Engineer: The target is a restriction endonuclease from Enterococcus, possibly just one domain of it.

Its sequence: MPKGIKKSDFKRFAKYYDPEVFVEAGRIIRQRAQSYDDLEYTERAEKIAELFGTFKNPDKETVLTPWRVVNLQLSKTIGGLRYFDENFENTTLNGQDSITWVDTEITKEVFKPNTKILEINSKTGLYPLYVASSLFYQKRNKLNDDRAGRFSKIDEDEIIQEVLKENIYVIAKTPMAKTITQRTLAGYKNWTTNILYVEEINQKLKSNLTETIEEIQKVLWY

The starting nanobody: QVQLQESGGGSVQPGGSLTLSCAASGYTLSYFIMGWFRQAPGKENEGVAAISPDGSDTTYADSVKGRFTISRDNAKDTVYLRMNSLKPEDTAIYYCASILEIGSLIILELYWGQGTQVTVSS

Here is the predicted structure of the unmutated complex.
Amino acid sequence: MPKGIKKSDFKRFAKYYDPEVFVEAGRIIRQRAQSYDDLEYTERAEKIAELFGTFKNPDKETVLTPWRVVNLQLSKTIGGLRYFDENFENTTLNGQDSITWVDTEITKEVFKPNTKILEINSKTGLYPLYVASSLFYQKRNKLNDDRAGRFSKIDEDEIIQEVLKENIYVIAKTPMAKTITQRTLAGYKNWTTNILYVEEINQKLKSNLTETIEEIQKVLWY
Amino acid sequence: QVQLQESGGGSVQPGGSLTLSCAASGYTLSYFIMGWFRQAPGKENEGVAAISPDGSDTTYADSVKGRFTISRDNAKDTVYLRMNSLKPEDTAIYYCASILEIGSLIILELYWGQGTQVTVSS
């Protein structure tokens, strides 16, 4: 333990990131993540996702990054804003020119303004981050078209706050995962989100799919 | 446009059998969880049965276990509910619905059919 750092300080910071991270590394990671708060949301999503890649276990060099898996699974099923090239090898951070909107047979049905999505057993919030960034992209483009390009960062922040409040719901796997998911979706801004830790619902999802879906629908009131 | 259409409802005596069908048009069912729900007059929706995208996992409400069987034919984009040993309590409008699950993500915009009436009376 570095001189002047208490065990209680380490425990408090570690709850936001991987618990194996030293207190000094946790502070640096928090500062870096917080510095992304002012980026345009699609750019922020890629930077936050890259940050998760920096915590790889050194002994697990062949493991796919979580963001690559999310992009592969979601872009090929629901479509939306793909951050990787067609072969899922490169991003805009290492050779890809731009992020790309992908359409599948269900994309228009999934990416409606009032769509509700739920992540269960969330660890990092990267799946809802993909959806939130895709919804933001659509809504910003509509705003841009409606106002002939006259909109501001405040307008962008209002769009993503609406998306996080109205479209995105998360049941986190642990209390730590709840905090991590909050930082993934909203950073260090005090924005309203729908991120819960509810052990009883997670157990219902494992044991009775039909009843669990019915209860989730009742909670959402739509 | 995505549509689900239920069929196979009707009137039967207690102890009788019916098989409900739910056919999809406008999309491929193979990546959806499919479910049957029912609503009796003056009651809330009740989940009846659900089946995983590949058909390998099924679940049932306690009230229908052992009597009802859900199945799917992804080549035909169709889901079935075989109902045996029907009781007056099974009288309801039966709806099919589709729910998209990808990894840990559930898309909660369900597609619902128009429903088919099942009446069990002596």

Where does it sit?

Analyst: On a site of helices, loops and a strand. Binder CDR3 pairs backbone to backbone with target K116, L118 and I120, while CDR1 meets target E105 and I106. Numbering is sequential along each chain. All structures and binding effects here are computed, not measured.

Engineer: With that design as the incumbent, what does G103F/S104G/E109N do?

Analyst: Binder G103 grazes target Q73 and Y127, S104 hydrogen-bonds to target E119 and I120, and binder E109 to target T115. The variant is a better predicted binder and becomes the incumbent. F103 packs against Q73 and Y127, G104 loses serine's bonds, and N109 bonds to T115 and the target E109 backbone. Added packing may help, but no mutation is isolated.

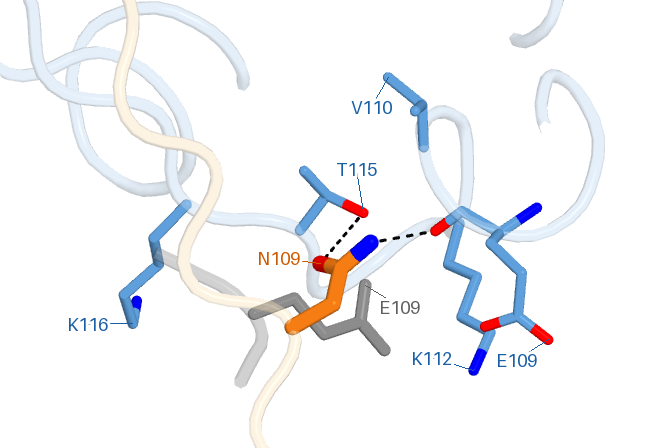
E109N, old side chain gray and new orange, with target E109, K112 and T115 in blue. Each close-up shows one of several predicted models, with close polar atoms joined by dashes; a bond that most other predictions lack is treated as absent in the text.

Engineer: What about Y31F/L105I/Y111R?

Analyst: Binder Y31 skims target E105 and I106, L105 rests on target L74, E119 and Y127, and Y111 hydrogen-bonds to target E109. Predicted binding is about the same, so the incumbent stays. F31 packs more closely, I105 trades L74 for target I117, and R111 nears the like charge of target K112. Gains and losses may cancel.

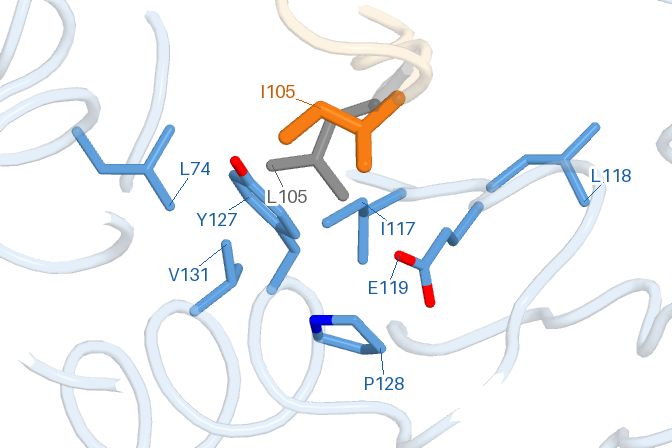
L105I beside target L74, I117 and Y127.

Engineer: And G104P/L105M/N109F?

Analyst: Binder G104 brushes the target strand, L105 contacts target L74, E119 and Y127, and N109 bonds to target E109 and T115. This is predicted to weaken binding. The pose shifts: M105 pairs with target I120, F109 with target K116, and binder I106 releases target L118. The strand pairing seems to slip, perhaps because proline lacks a backbone hydrogen to donate.

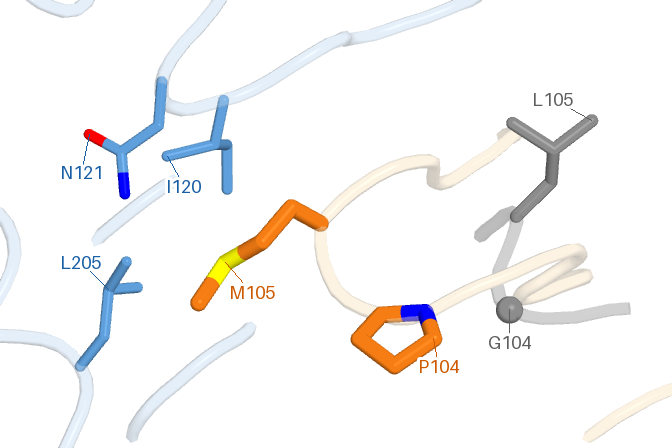
L105M and G104P near target I120 and L205, with the old binder overlaid on the new pose.

Engineer: How does F103Y/G104E/Y111R fare?

Analyst: Binder F103 lies against target Q73 and Y127, G104 by the strand, and Y111 against target E109. Expected binding hardly moves. Y103 keeps the ring's contacts. E104 adds packing but approaches negative target E119, while R111 forms a salt bridge with target E109 near positive K112, so repulsion may offset each gain.

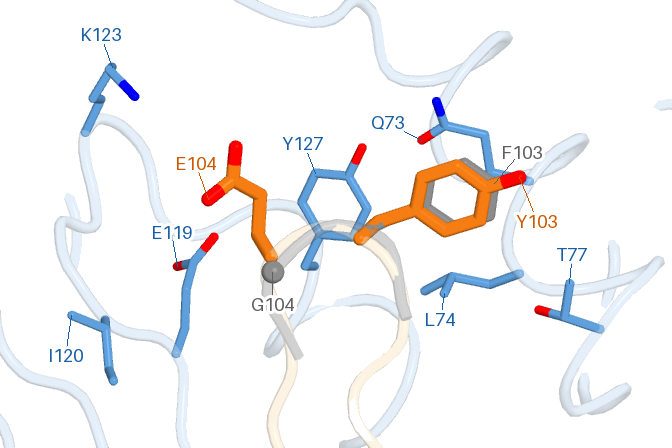
F103Y and G104E with target Q73, E119 and Y127.

Engineer: What happens with Y27F/F103Y?

Analyst: Binder Y27 leans on target E109, and F103 on target Q73 and Y127. The variant is a comparable predicted binder. F27 has no lasting contact, Y103 packs as before, and binder G104 pairs with target I120. The hydroxyl at 103 seems to add little.

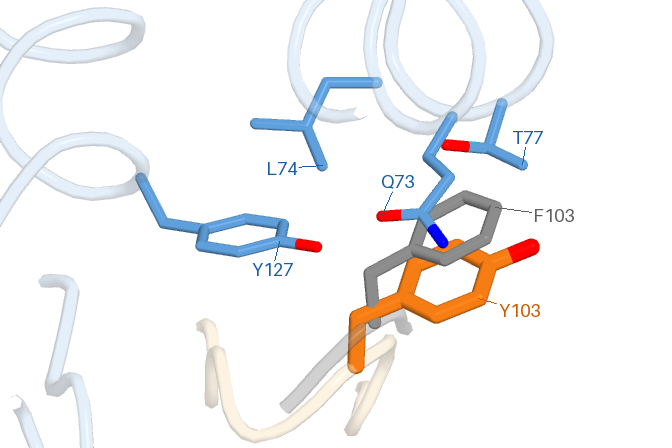
F103Y beside target Q73 and Y127.

Engineer: And L105F/I107L?

Analyst: Binder L105 touches target L74, E119 and Y127, and I107 touches target I78, V110 and I117. This variant is expected to be a weaker binder. F105, L107 and N109 now pair with target I120, L118 and K116. The new shapes may fit their old hydrophobic seats poorly, pushing the pairing over by a residue.

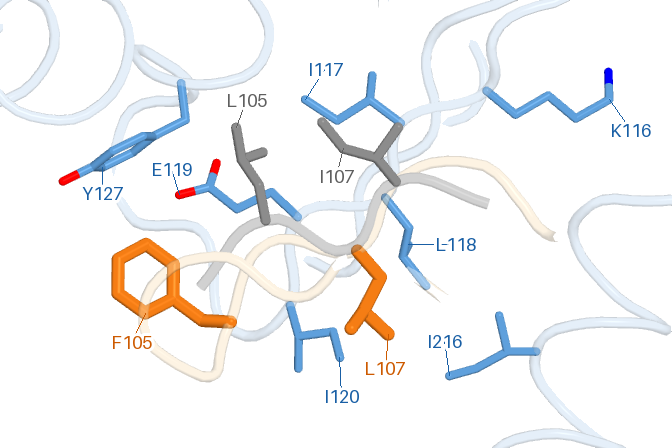
I107L and L105F with target L118, I120 and Y127.

Engineer: What does L108N/Y111W do?

Analyst: Binder L108 pairs with target K116 and touches target W221, while Y111 bonds to target E109. Predicted binding is essentially unchanged. N108 keeps the pairing and bonds to the target L220 backbone, and W111 still packs against E109. At 108, the backbone may matter more than the side chain.

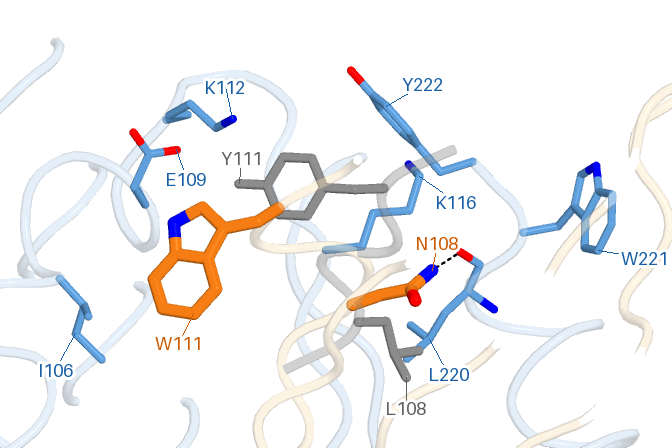
L108N and Y111W near target E109, K116 and L220.

Engineer: How about L100D/F103V?

Analyst: Binder L100 lightly contacts target I78, I106 and V110, and F103 covers target Q73 and Y127. The result is a far poorer predicted binder. No reliable pose emerges, so contacts cannot explain it. Placing a charged aspartate in hydrophobic surroundings is a plausible cost, though valine may contribute.

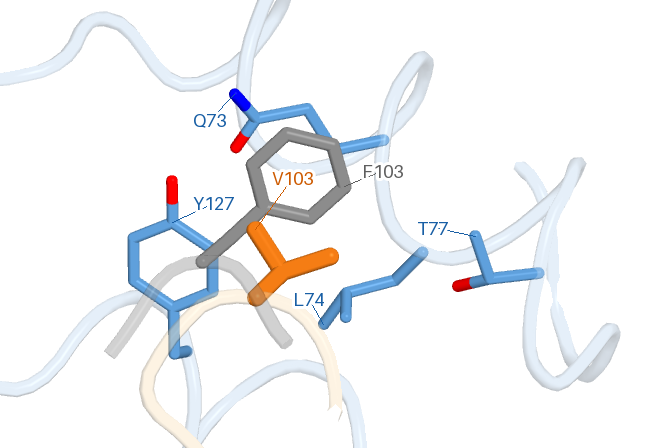
F103V with target Q73, L74 and Y127.

Engineer: And I99R/L100I?

Analyst: Binder I99 just reaches target I213, and L100 skims target I78, I106 and V110. The pair is predicted to strengthen binding and is carried forward. In a shifted pose, R99 packs against I213 and hydrogen-bonds to target Q217, while I100 stays in light contact. Binder G104 and N109 gain bonds to the target strand's backbone. Arginine's reach or the better-seated strand could be responsible.

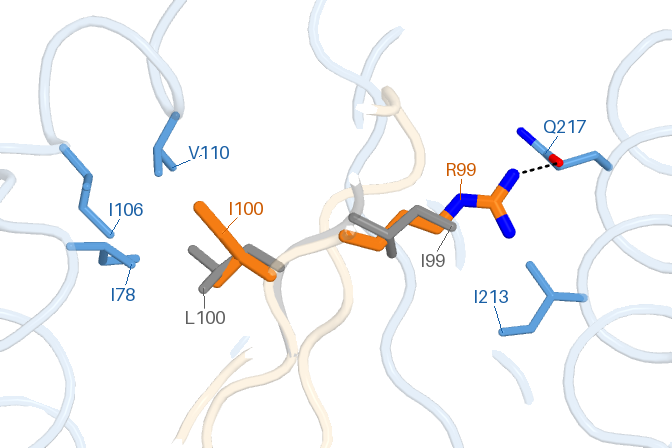
I99R and L100I near target I106, V110, I213 and Q217.

Engineer: What about D57Q/G104A?

Analyst: Binder D57 has no persistent contact, and G104 pairs with target I120. A weaker binder is expected. Q57 remains uninvolved, while A104 presses on target E119 and Y127 in place of that pairing. The pose moves, and binder L108 and N109 lose strand contacts. The added methyl may unseat the loop in this background.

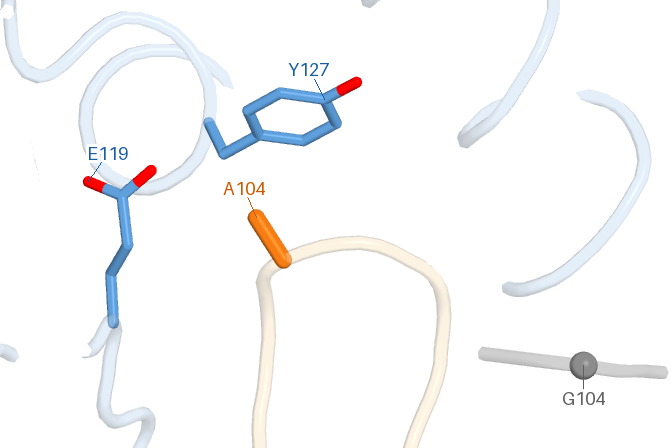
G104A by target E119 and Y127, with the old binder overlaid on the new pose.

Engineer: How does Y27L/I102V do?

Analyst: Binder Y27 now rests on target I106, and I102 on target T77. It is a poorer predicted binder. L27 loses contact, V102 only grazes the helix around T77, and binder G104, N109 and Y111 lose hydrogen bonds. Either smaller side chain could loosen the fit.

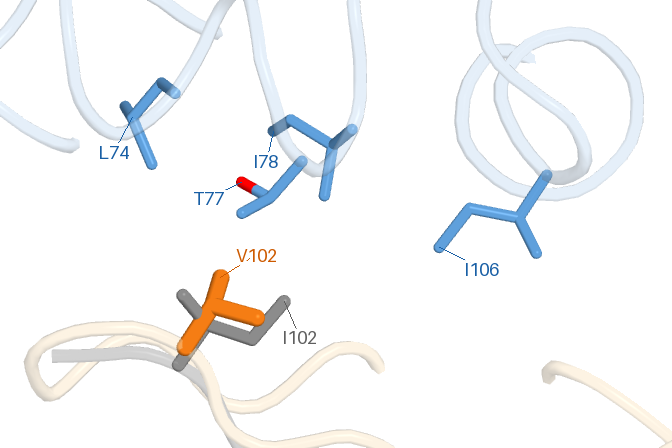
I102V beside target L74, T77 and I78.

Engineer: And I102V/N109E?

Analyst: Binder I102 touches target T77, and N109 bonds to the target K116 backbone. This variant is expected to be a stronger binder and becomes the incumbent. V102 packs against target T77 and I78, and the restored binder E109 forms a salt bridge with target K112. That charge pair may drive the gain. Valine is acceptable here, which casts suspicion on Y27L in the previous variant.

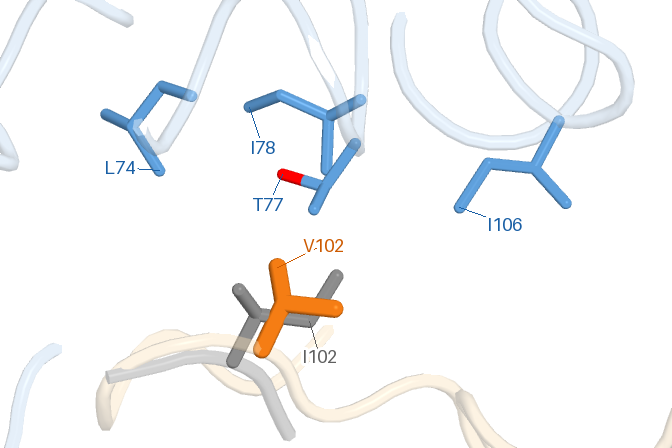
I102V with target T77, I78 and I106.

Engineer: What comes of Y31N/F103G?

Analyst: Binder Y31 sits against target T77 and I106, and F103 against target Q73 and Y127. Removing both rings is predicted to weaken binding. N31 and G103 make only glancing contacts, the pose shifts, and binder T28 and Y111 lose hydrogen bonds. Lost aromatic packing is the likely cause.

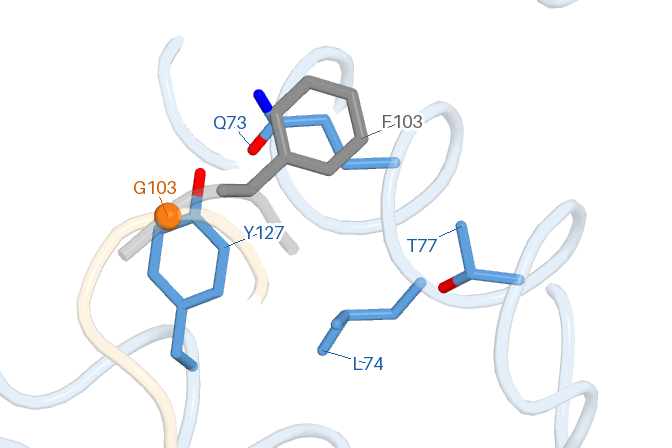
F103G near target Q73 and Y127.

Engineer: And I107M/Y111R?

Analyst: Binder I107 contacts target V110 and I117, and Y111 bonds to target E109. Predicted binding stays level. M107 keeps the same hydrophobic partners, and R111's salt bridge with target E109 may again be offset by target K112.

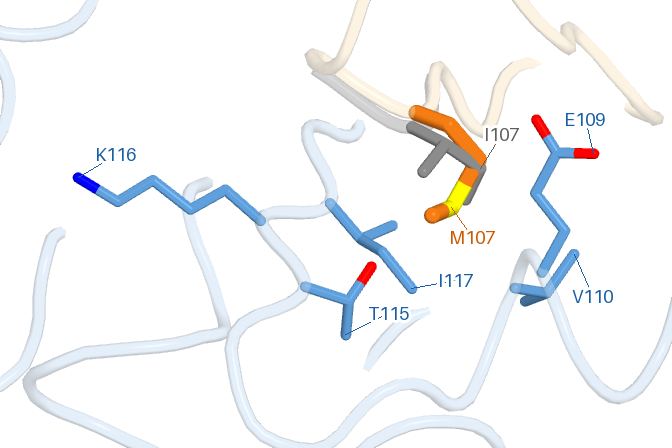
I107M beside target V110 and I117.

Engineer: What about L105Y/Y111L?

Analyst: Binder L105 nestles among target L74, I117, E119 and Y127, while Y111 holds target E109. This is expected to be a much weaker binder. Y105 adds target P128 and a bond to the Y127 backbone, but the pose shifts, L111 disengages, and binder Y31 and F103 lose packing. The bulky ring may displace its neighbours, though losing Y111 could also matter.

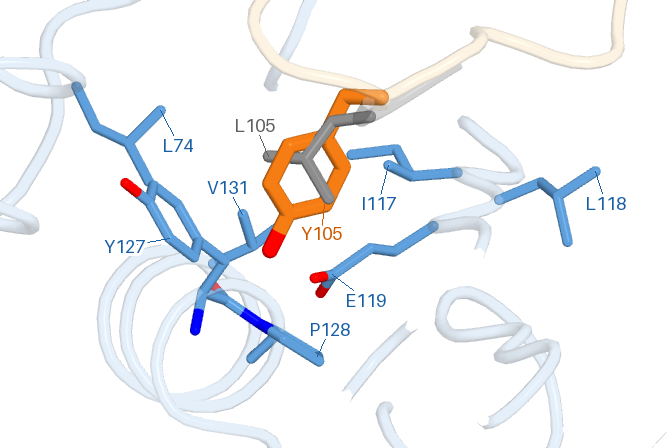
L105Y among target L74, Y127 and P128.

Engineer: How does T28S/F103G fare?

Analyst: Binder T28 hydrogen-bonds to target E105, and F103 meets target Q73 and Y127. Little change in binding is predicted. Both replacements touch only lightly, but binder I33, R99 and L108 gain packing on target L209, I213 and Y169, perhaps compensating. F103 thus seems dispensable, pointing to Y31N, alone or in combination, in the earlier loss.

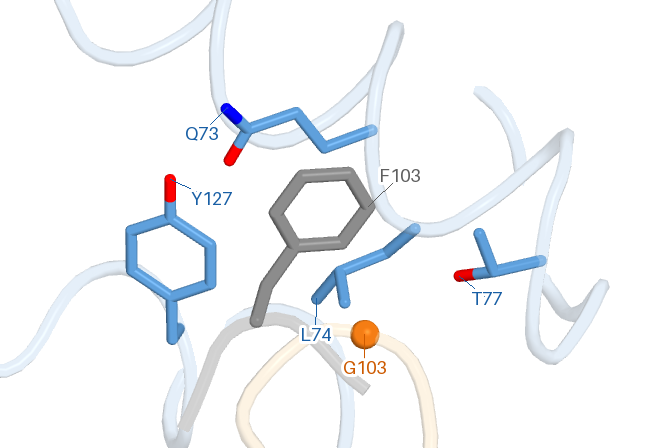
F103G with target L74, T77 and Y127.

Engineer: And M34S/I107V?

Analyst: Binder M34 has no stable target contact, and I107 lies on target V110 and I117. The variant is a better predicted binder and takes over as incumbent. S34 also lacks contact, V107 keeps the same partners, and binder T28 loses its bond to target E105. The contacts do not explain the gain.

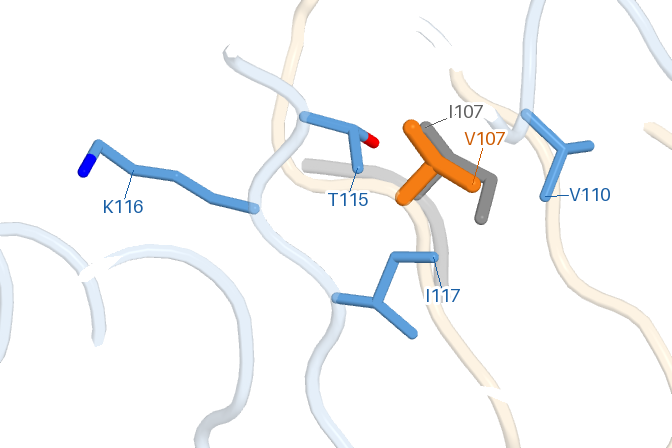
I107V beside target V110 and I117.

Engineer: Which design is best overall?

Analyst: That last variant, a far better predicted binder than the start, with a confidently modelled interface. It carries M34S/I99R/L100I/I102V/G103F/S104G/I107V.

Its sequence: QVQLQESGGGSVQPGGSLTLSCAASGYTLSYFISGWFRQAPGKENEGVAAISPDGSDTTYADSVKGRFTISRDNAKDTVYLRMNSLKPEDTAIYYCASRIEVFGLIVLELYWGQGTQVTVSS

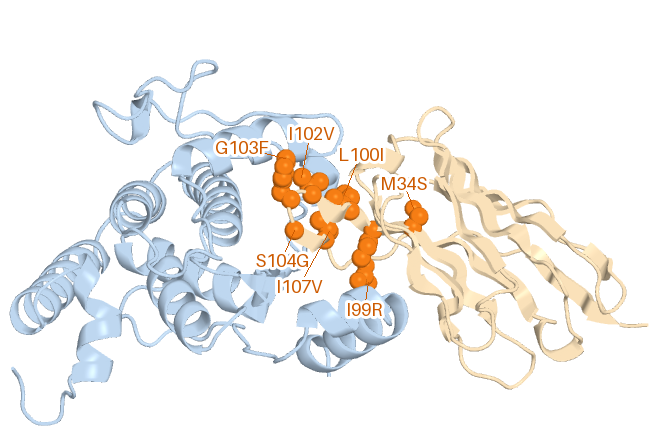
The final complex, target pale blue and binder pale orange, with side chains that differ from the start as orange spheres.

Engineer: So what does this target want from a binder?

Analyst: The predictions favor a CDR3 that extends the target's sheet, with binder I106 and L108 paired to target L118 and K116. Non-aromatic hydrophobic side chains anchor it: leucine at binder 105 among target L74, I117 and Y127, valine at 107 on target V110 and I117, valine at 102 on target T77 and I78, and isoleucine at 100 on target I106. Glycine suits binder 104, and a ring at 103 fits but appears optional.

Around that core, they favor binder E109 facing target K112, and tyrosines at binder 27, 31 and 111 around target E105, I106 and E109. Binder R99 and S34 accompany gains without clear contacts in the final interface.

They disfavor rings at binder 105, proline or alanine at 104, aspartate at 100, and removing the rings at 27 or 31. Each of those mutations comes with another, so these cautions remain inferences.